# Nanobody design against a Bacteroidota FeS assembly SUF system protein

Target, possibly a single domain of the protein: MDENNPNQNTNTVSENYPVTEDRVIDAIRMVYDPELPVNVYDLGLIYEINITPPDEVHIVMTLTTPNCPSALTLPGEVETMVCSLPEVGKCTLEVTFDPPYTMDMMTDAAKLEMGLMY

Starting nanobody (both chains numbered sequentially, without an antibody scheme): QVKLEESGGGSVQAGGSLRLSCAASGHIDNILAMGWFRQVPGKEREGVARINSLGGITWYADSVRDRFTISQDNAKNTVYLQMNSLKLEDTAIYYCTLRYRDYGIYGSFKDVWGQGTQVTVSS

A model of the two together, with the target as the first chain:
Amino acid sequence: MDENNPNQNTNTVSENYPVTEDRVIDAIRMVYDPELPVNVYDLGLIYEINITPPDEVHIVMTLTTPNCPSALTLPGEVETMVCSLPEVGKCTLEVTFDPPYTMDMMTDAAKLEMGLMY
Amino acid sequence: QVKLEESGGGSVQAGGSLRLSCAASGHIDNILAMGWFRQVPGKEREGVARINSLGGITWYADSVRDRFTISQDNAKNTVYLQMNSLKLEDTAIYYCTLRYRDYGIYGSFKDVWGQGTQVTVSS
Repeated sequence: MDENNPNQNTNTVSENYPVTEDRVIDAIRMVYDPELPVNVYDLGLIYEINITPPDEVHIVMTLTTPNCPSALTLPGEVETMVCSLPEVGKCTLEVTFDPPYTMDMMTDAAKLEMGLMY
Repeated sequence: QVKLEESGGGSVQAGGSLRLSCAASGHIDNILAMGWFRQVPGKEREGVARINSLGGITWYADSVRDRFTISQDNAKNTVYLQMNSLKLEDTAIYYCTLRYRDYGIYGSFKDVWGQGTQVTVSS
């Protein structure tokens, strides 16, 4: 007998289903910079999301201000949101400053919210 | 070393309720998620519910959705599983799990398992 819901998804409980980039992006959008009123994805802090099917995620990210103490916690928060996803079996994260972050990396909506558009 | 202590298992008639508790102790920094798996003898373990340490995001197996509720008390590093409307097929050993960062750098985690608590549902 199959205990899965037959009209939805037969693989939800006892088997992996693949991690997707959209799912990872949604998780990252829950993480906000403590100094800026914008999530880290729309800030442009995520340089790469690399998925190796079925369950491996590697994230390359940067920071706006590496000397600020609160900036030291953002990689841990991104890791927590992504690595806690049930479909993720391996999760790695790299912080880089190459290329250096620039405000041009923000979405236009984020720039407007920050008051950087004139 | 992180240790998990489970409680609240037992026997109940179908349609009844039980509440499982799991307390984490030891070095508790860097927890990513806590949750519950279950195992019926002769079958593979299956995930039941998970709650993460950032914002309390939850996940449920489809077979228990709307009947089970996971919750946490962060002050006590304790997770709870409220199991309502129990069915015969919920009979299993229930294991508490904890996922945490294994090192001080990002990208490595470790899963810790409790010893399990028996839940038996009878007609």

No experiment lies behind the structures or effects on binding described here; all were computed.

## S108I

The mutant carrying S108I in CDR3 ranked about level with the starting design. The serine had only grazed the target's E79 and C91, and the isoleucine found no lasting partner. The nanobody settled a little differently, and its F109 lost touch with target G89. Extra hydrophobic bulk generally helps when it has a surface to cover, and here it apparently had none. The swap was not kept.

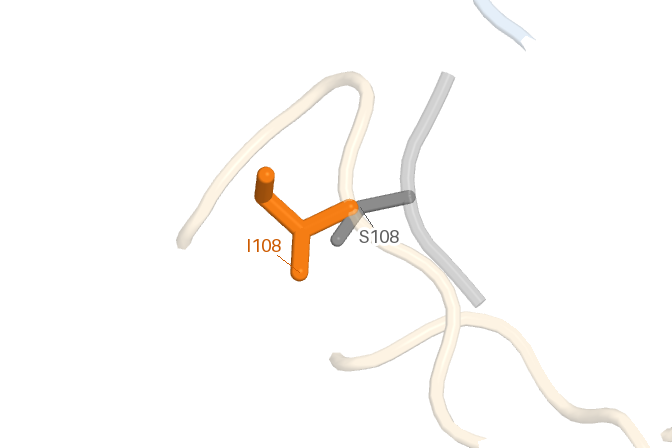
S108I, with no target residue near enough to draw; in the close-ups the old side chain is gray, the new one orange and target residues blue. Here and below, any dashes link polar atoms that lie close in one sampled model; some don't hold up in repeat predictions, and the text doesn't count them.

## Y106H

Swapping Y106H in CDR3 left computed binding essentially unchanged. The tyrosine had rested against the target's P75 and L93, whereas the smaller, more polar histidine only brushed E79 and L93. The binding position moved, and the nanobody's F109 again came away from target G89. The thinner contacts did not explain why the ranking held, though histidine did preserve an aromatic ring. Tyrosine stayed.

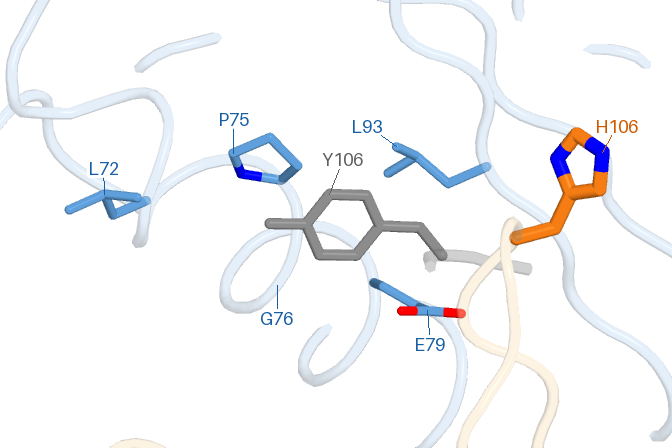
Y106H beside target residues L72, P75, G76, E79 and L93.

## L32H

The CDR1 mutant L32H ranked far worse than the starting design. Leucine had lain against T80 on a target helix, and with histidine the model could not place the nanobody reliably, so there were no new contacts to read. A rigid, polar ring may have been a poor substitute for an aliphatic side chain next to the threonine's methyl group. L32 was retained.

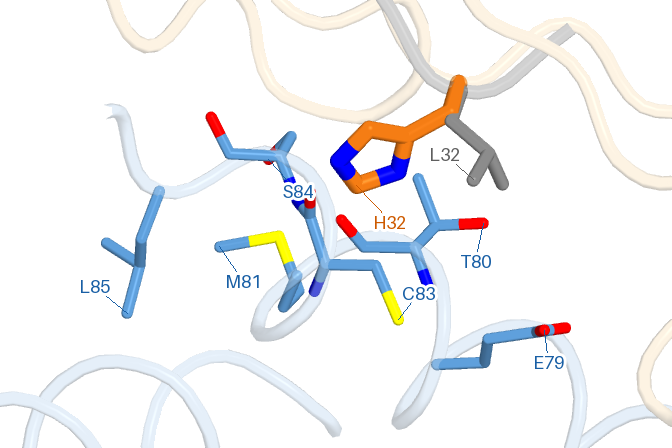
L32H, overlaid on the earlier design's pose, with target residues E79, T80, M81, C83, S84 and L85.

## L54H

With L54H in CDR2, computed binding went down. The leucine had covered part of the same target helix, touching E77 and M81. The mutant yielded no trustworthy arrangement of the complex. A plausible reading was that the methionine and the carbon stem of the glutamate were better matched by a nonpolar partner. The starting design remained the best design so far.

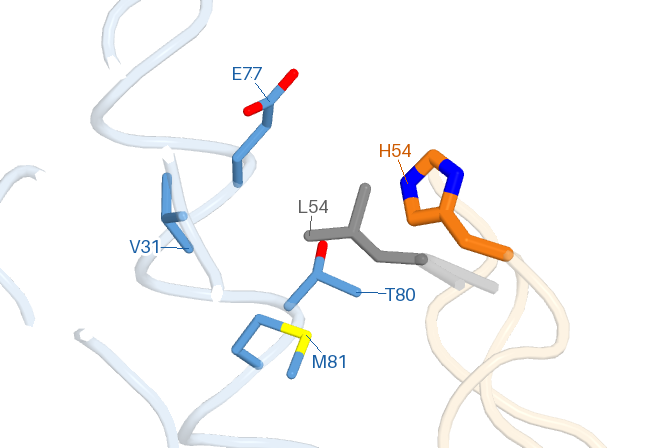
L54H, superimposed on the earlier design's pose, with target residues V31, E77, T80 and M81.

## I57T

I57T, also in CDR2, outperformed the starting design in silico. Threonine touched the same target methionines as isoleucine had, M30 and M81, but the nanobody sat differently. Its W59 now reached target A27 and M81, and its framework residue F37 met target P86.

Threonine keeps isoleucine's branch at the beta carbon while being shorter and more polar. The gain may therefore have come from making room for the neighboring tryptophan to engage the target. This mutant became the best design so far.

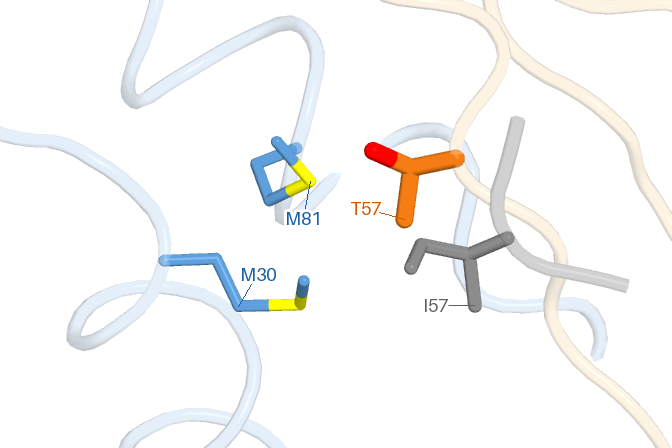
I57T next to target residues M30 and M81.

## G107L

The CDR3 swap G107L was predicted to be damaging relative to the I57T design. Glycine had formed a hydrogen bond from its backbone to the target's E79. Leucine lost that bond and made only glancing contact with target E79, C91 and T92. Having no side chain, glycine can approach closely and adopt backbone angles that other residues disfavor, and either property could have enabled the bond. G107 was left in place.

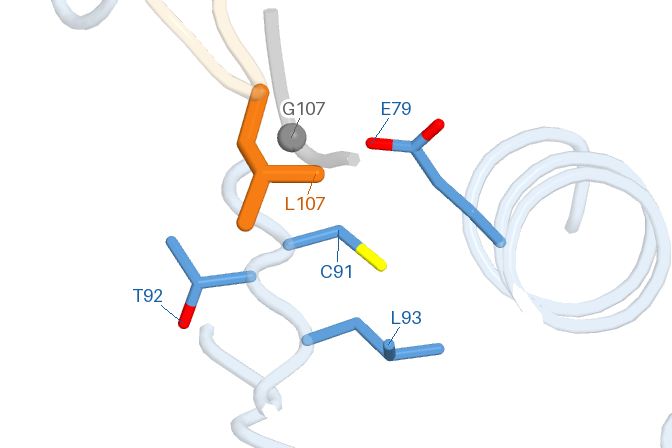
G107L with target residues E79, C91, T92 and L93.

## N52S

N52S in CDR2 was predicted to be tolerated, ranking close to the best design so far. Asparagine had pressed against the target's T80 and S84 and hydrogen-bonded to S84. The shorter serine merely skimmed T80, M81 and S84, and the contact between the nanobody's F37 and target P86 disappeared. The asparagine's hydrogen bond thus seemed dispensable in this setting. With nothing gained, the swap was dropped.

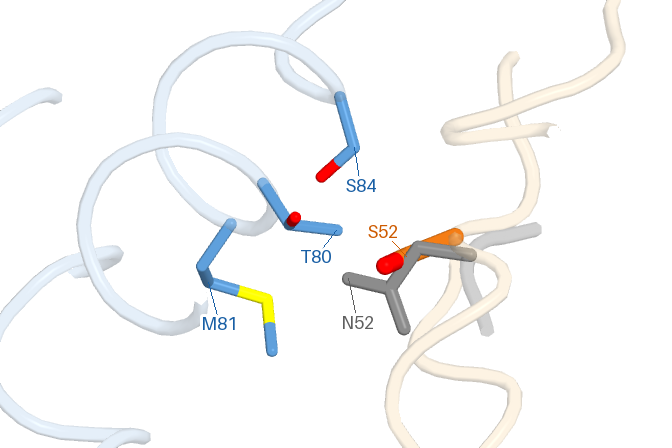
N52S near target residues T80, M81 and S84.

## R99L

The CDR3 mutant R99L was much less likely to bind, by the model, than the best design so far. Arginine had hydrogen-bonded to the target backbone at C83, near the end of a helix, and at V88 in the following loop. Its long side chain ends in a guanidinium group well suited to donating bonds to exposed carbonyl oxygens. Leucine has neither that reach nor any side-chain donor, and no dependable complex emerged. Arginine stayed.

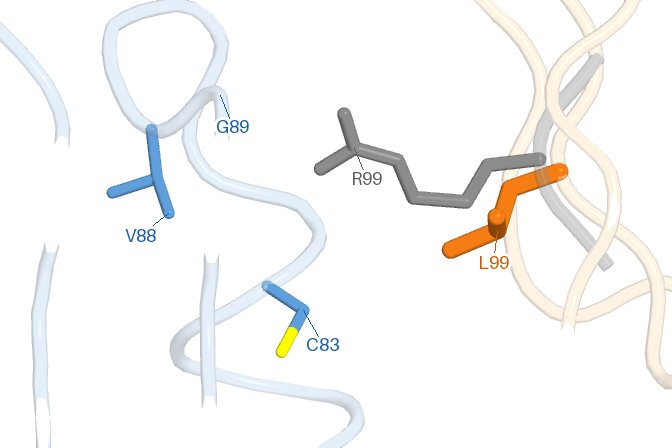
R99L, placed on the earlier design's pose, with target residues C83, V88 and G89.

## R99M

R99M likewise ranked far below the best design so far. Methionine is unbranched and flexible, making it closer to arginine in shape, but it could not replace the hydrogen bonds to the backbone of target C83 and V88. The docking was again uncertain. Together, the two swaps suggested that arginine's charged, bond-donating tip mattered more than its greasy stem. This one was also discarded.

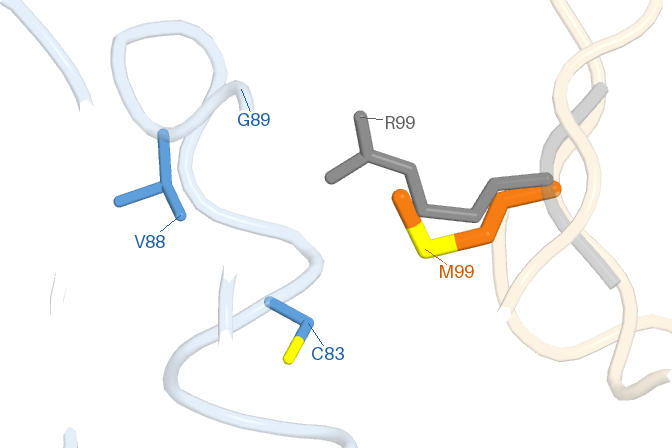
R99M, overlaid on the earlier design's pose, with target residues C83, V88 and G89.

## A33G

Computed binding fell sharply with A33G in CDR1. The alanine's methyl group had sat against target S84, and without it the model settled on no convincing binding position. Glycine may have left a gap at a closely fitted spot, loosened the loop, or both; the result could not separate these explanations. The best design so far still differed from the start only by I57T.

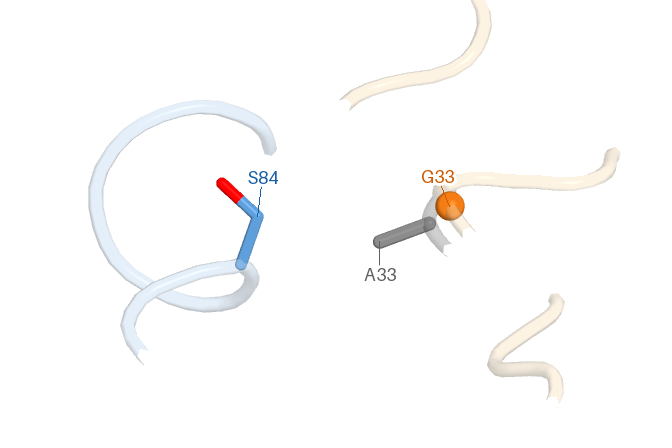
A33G, superimposed on the earlier design's pose, with target residue S84.

## R50S

The CDR2 mutant R50S ranked better than the best design so far. Arginine had hydrogen-bonded to the backbone of target L85 and leaned on P86. Serine bonded to the backbone of target S84 instead. Elsewhere, the nanobody's D62 picked up a contact with target Y17, while its F37 separated from target P86.

Unlike at position 99, a large charged residue was not needed here. A short hydroxyl side chain may have fitted the end of the helix more comfortably while still supplying a hydrogen bond. R50S was carried forward alongside I57T.

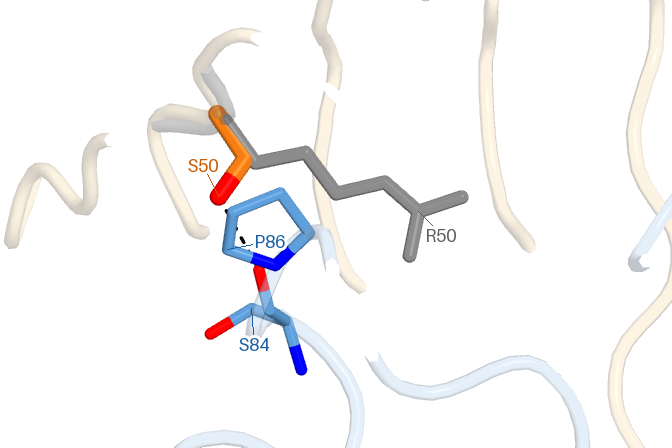
R50S with target residues S84 and P86, the old binder overlaid on the new pose.

## T57L

Made on that double mutant, T57L underperformed badly in silico. Threonine had contacted the target's M30 and M81, but leucine kept only a faint touch on M30. The nanobody was displaced, its S50 lost the hydrogen bond to the backbone of target S84, and its N52 pulled away from target T80 and S84.

Both isoleucine and leucine had now ranked below threonine, which suggested limited room here despite the hydrophobic methionines. Leucine's branch, farther from the backbone, may have been particularly awkward. T57 was kept.

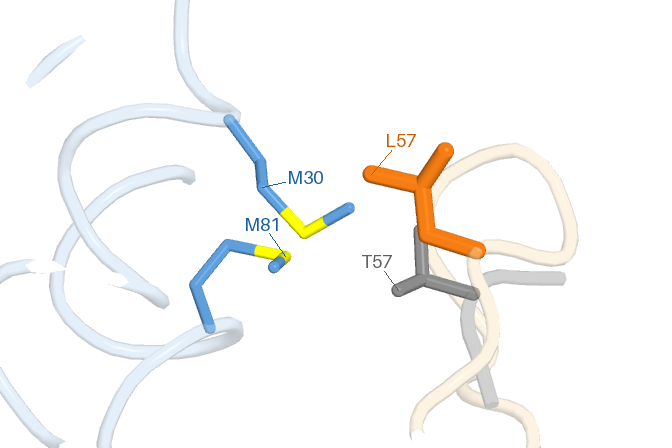
T57L beside target residues M30 and M81.

## F109Y

F109Y in CDR3 was predicted to be advantageous. Phenylalanine had lain across the target's C83, G89, K90 and C91. Tyrosine kept the contacts with C83 and C91 and added a hydrogen bond to the backbone of C91, on a target strand. As the complex adjusted, the nanobody's L54 reached target T80, its R99 bonded to the backbone of target G89, and its I105 met target L72.

The added hydroxyl probably gave the ring a polar anchor, although the gains elsewhere may also have contributed. The best design so far now carried R50S, I57T and F109Y.

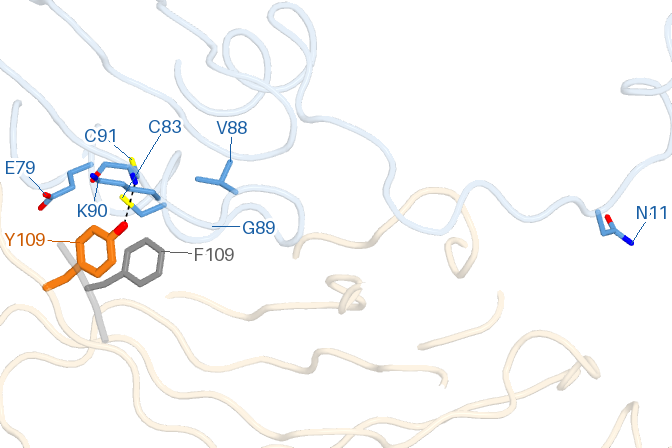
F109Y among target residues N11, E79, C83, V88, G89, K90 and C91.

## G107A

The G107A mutant ranked far worse than this triple mutant. The backbone hydrogen bond to target E79 vanished, and alanine held no consistent contact in its place. The nanobody moved, separating its W59 from target M30, its I105 from L72 and its Y106 from P75. Since even a methyl group was costly, as leucine had been earlier, the position appeared to need glycine itself, perhaps for the shape of the loop. The swap was rejected.

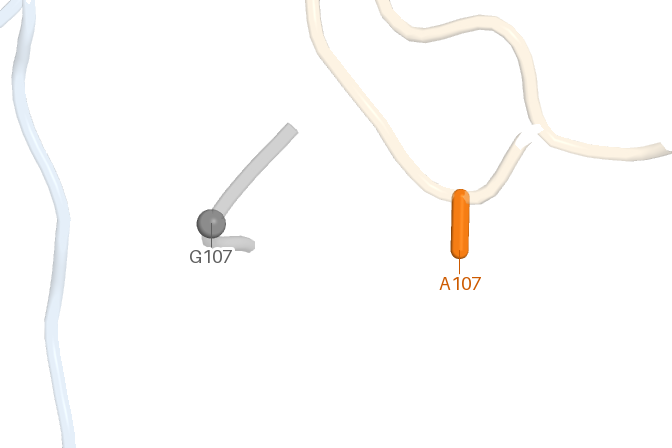
G107A, with the old binder superimposed on the new pose and no target residue near enough to draw.

## Y106E

Y106E drove computed binding steeply down. In the best design so far, tyrosine covered a nonpolar patch formed by the target's P75, L93 and V95; glutamate made no stable contact. In the altered arrangement, the nanobody's L54 left target T80, and its W59 lost both its contact and its hydrogen bond with target S84. New contacts from nanobody F37 to target P86 and nanobody E44 to target N16 did not compensate.

Given that histidine had been tolerated earlier, the likely problem was losing the ring, placing a negative charge by a hydrophobic patch near target E79, or both. Y106 remained.

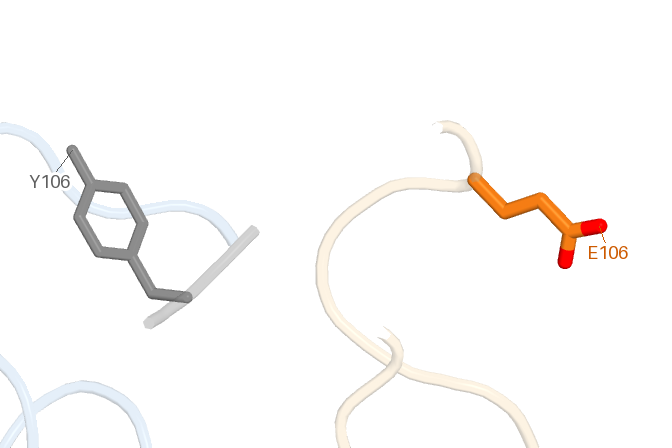
Y106E, with the old binder overlaid on the new pose and no target residue close enough to show.

## L54E

By the model, L54E made the nanobody far less likely to bind. Glutamate touched the same target residues as leucine, E77, T80 and M81, but brought its negative charge close to that of E77. The nanobody's Y106 gained target G76 and lost V95, and its I105 lost target L72. Charge repulsion was the most likely cause, showing how a side chain could preserve its contacts and still have unsuitable chemistry. The swap was not adopted.

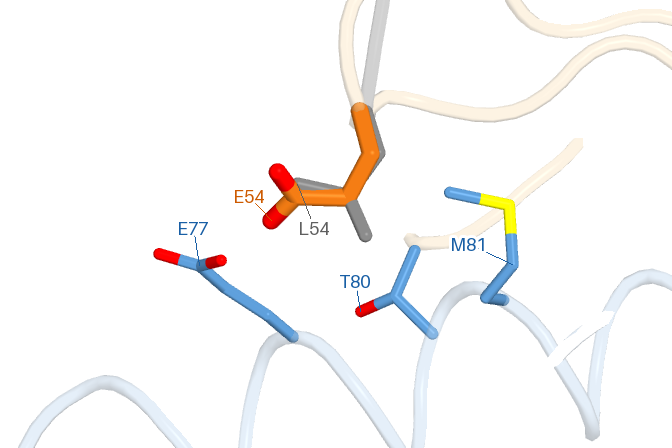
L54E next to target residues E77, T80 and M81.

## L54I

The L54I mutant ranked about the same as the best design so far. Isoleucine took over leucine's contacts with target E77, T80 and M81, with no changes noted elsewhere. Set against the histidine and glutamate results, this suggested that aliphatic character mattered more here than the exact branching. Leucine was retained.

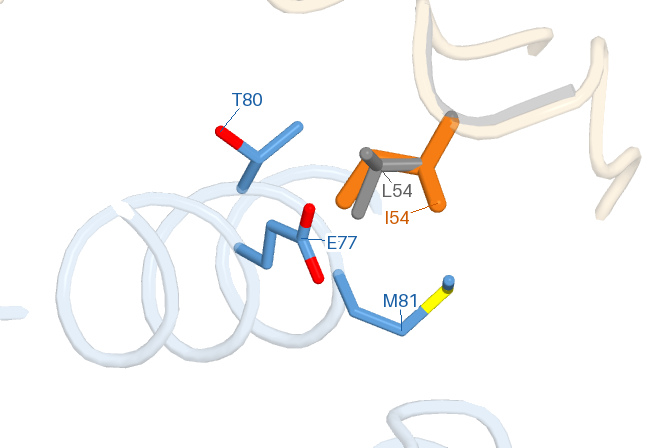
L54I next to target residues E77, T80 and M81.

## R99M with R50S and F109Y present

Repeated on the triple mutant, R99M was again predicted to be severely damaging. Arginine here hydrogen-bonded to the backbone of target C83 and G89, and methionine once more left the complex without a reliable geometry. The improvements elsewhere had apparently not reduced the dependence on this side chain, so R99 stayed.

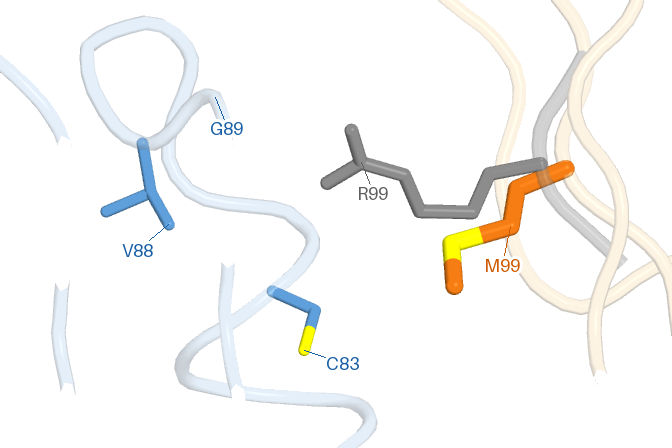
R99M, placed on the earlier design's pose, with target residues C83, V88 and G89.

## The resulting design

The best design overall combined R50S, I57T and F109Y. It ranked far better than the start, although its predicted interface was only moderately confident.

Final nanobody: QVKLEESGGGSVQAGGSLRLSCAASGHIDNILAMGWFRQVPGKEREGVASINSLGGTTWYADSVRDRFTISQDNAKNTVYLQMNSLKLEDTAIYYCTLRYRDYGIYGSYKDVWGQGTQVTVSS

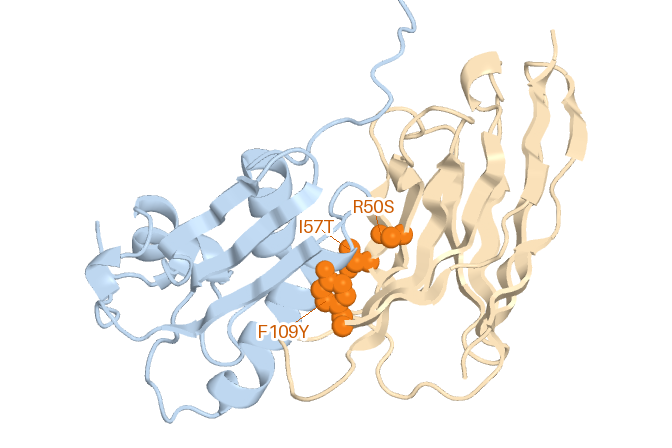
The whole final complex, with the target in pale blue, the nanobody in pale orange and the side chains that differ from the start as orange spheres.

## What the predictions favored for this target

The modelled interface centered on the target helix that included E77 through S84. Against it, the predictions favored compact nonpolar nanobody residues: leucine at 32, alanine at 33, and leucine or isoleucine at 54. They preferred serine to arginine at 50 and threonine to larger aliphatic residues at 57, while 52 accepted asparagine or serine. The nanobody's W59 spread across target R23, A27, M30, M81 and S84 through P86, and the backbone of its Y60 bonded to target R23, though neither position was varied.

In CDR3, the predictions favored hydrogen bonds involving backbone atoms: arginine at 99 to the target's main chain at C83 and G89, tyrosine at 109 to its main chain at C91, and the backbone of glycine 107 to target E79. A ring at 106 suited the target's P75, L93 and V95 patch. The nanobody's R101, salt-bridged to target E79, and its I105, against target L72, also contributed contacts but went untested.

The changes to avoid, by the model, were hydrophobic replacements for R99, a side chain at 107, glycine at 33, leucine at 57, histidine at 32 or 54, and glutamate at 54 or 106, near the target's own acidic residues.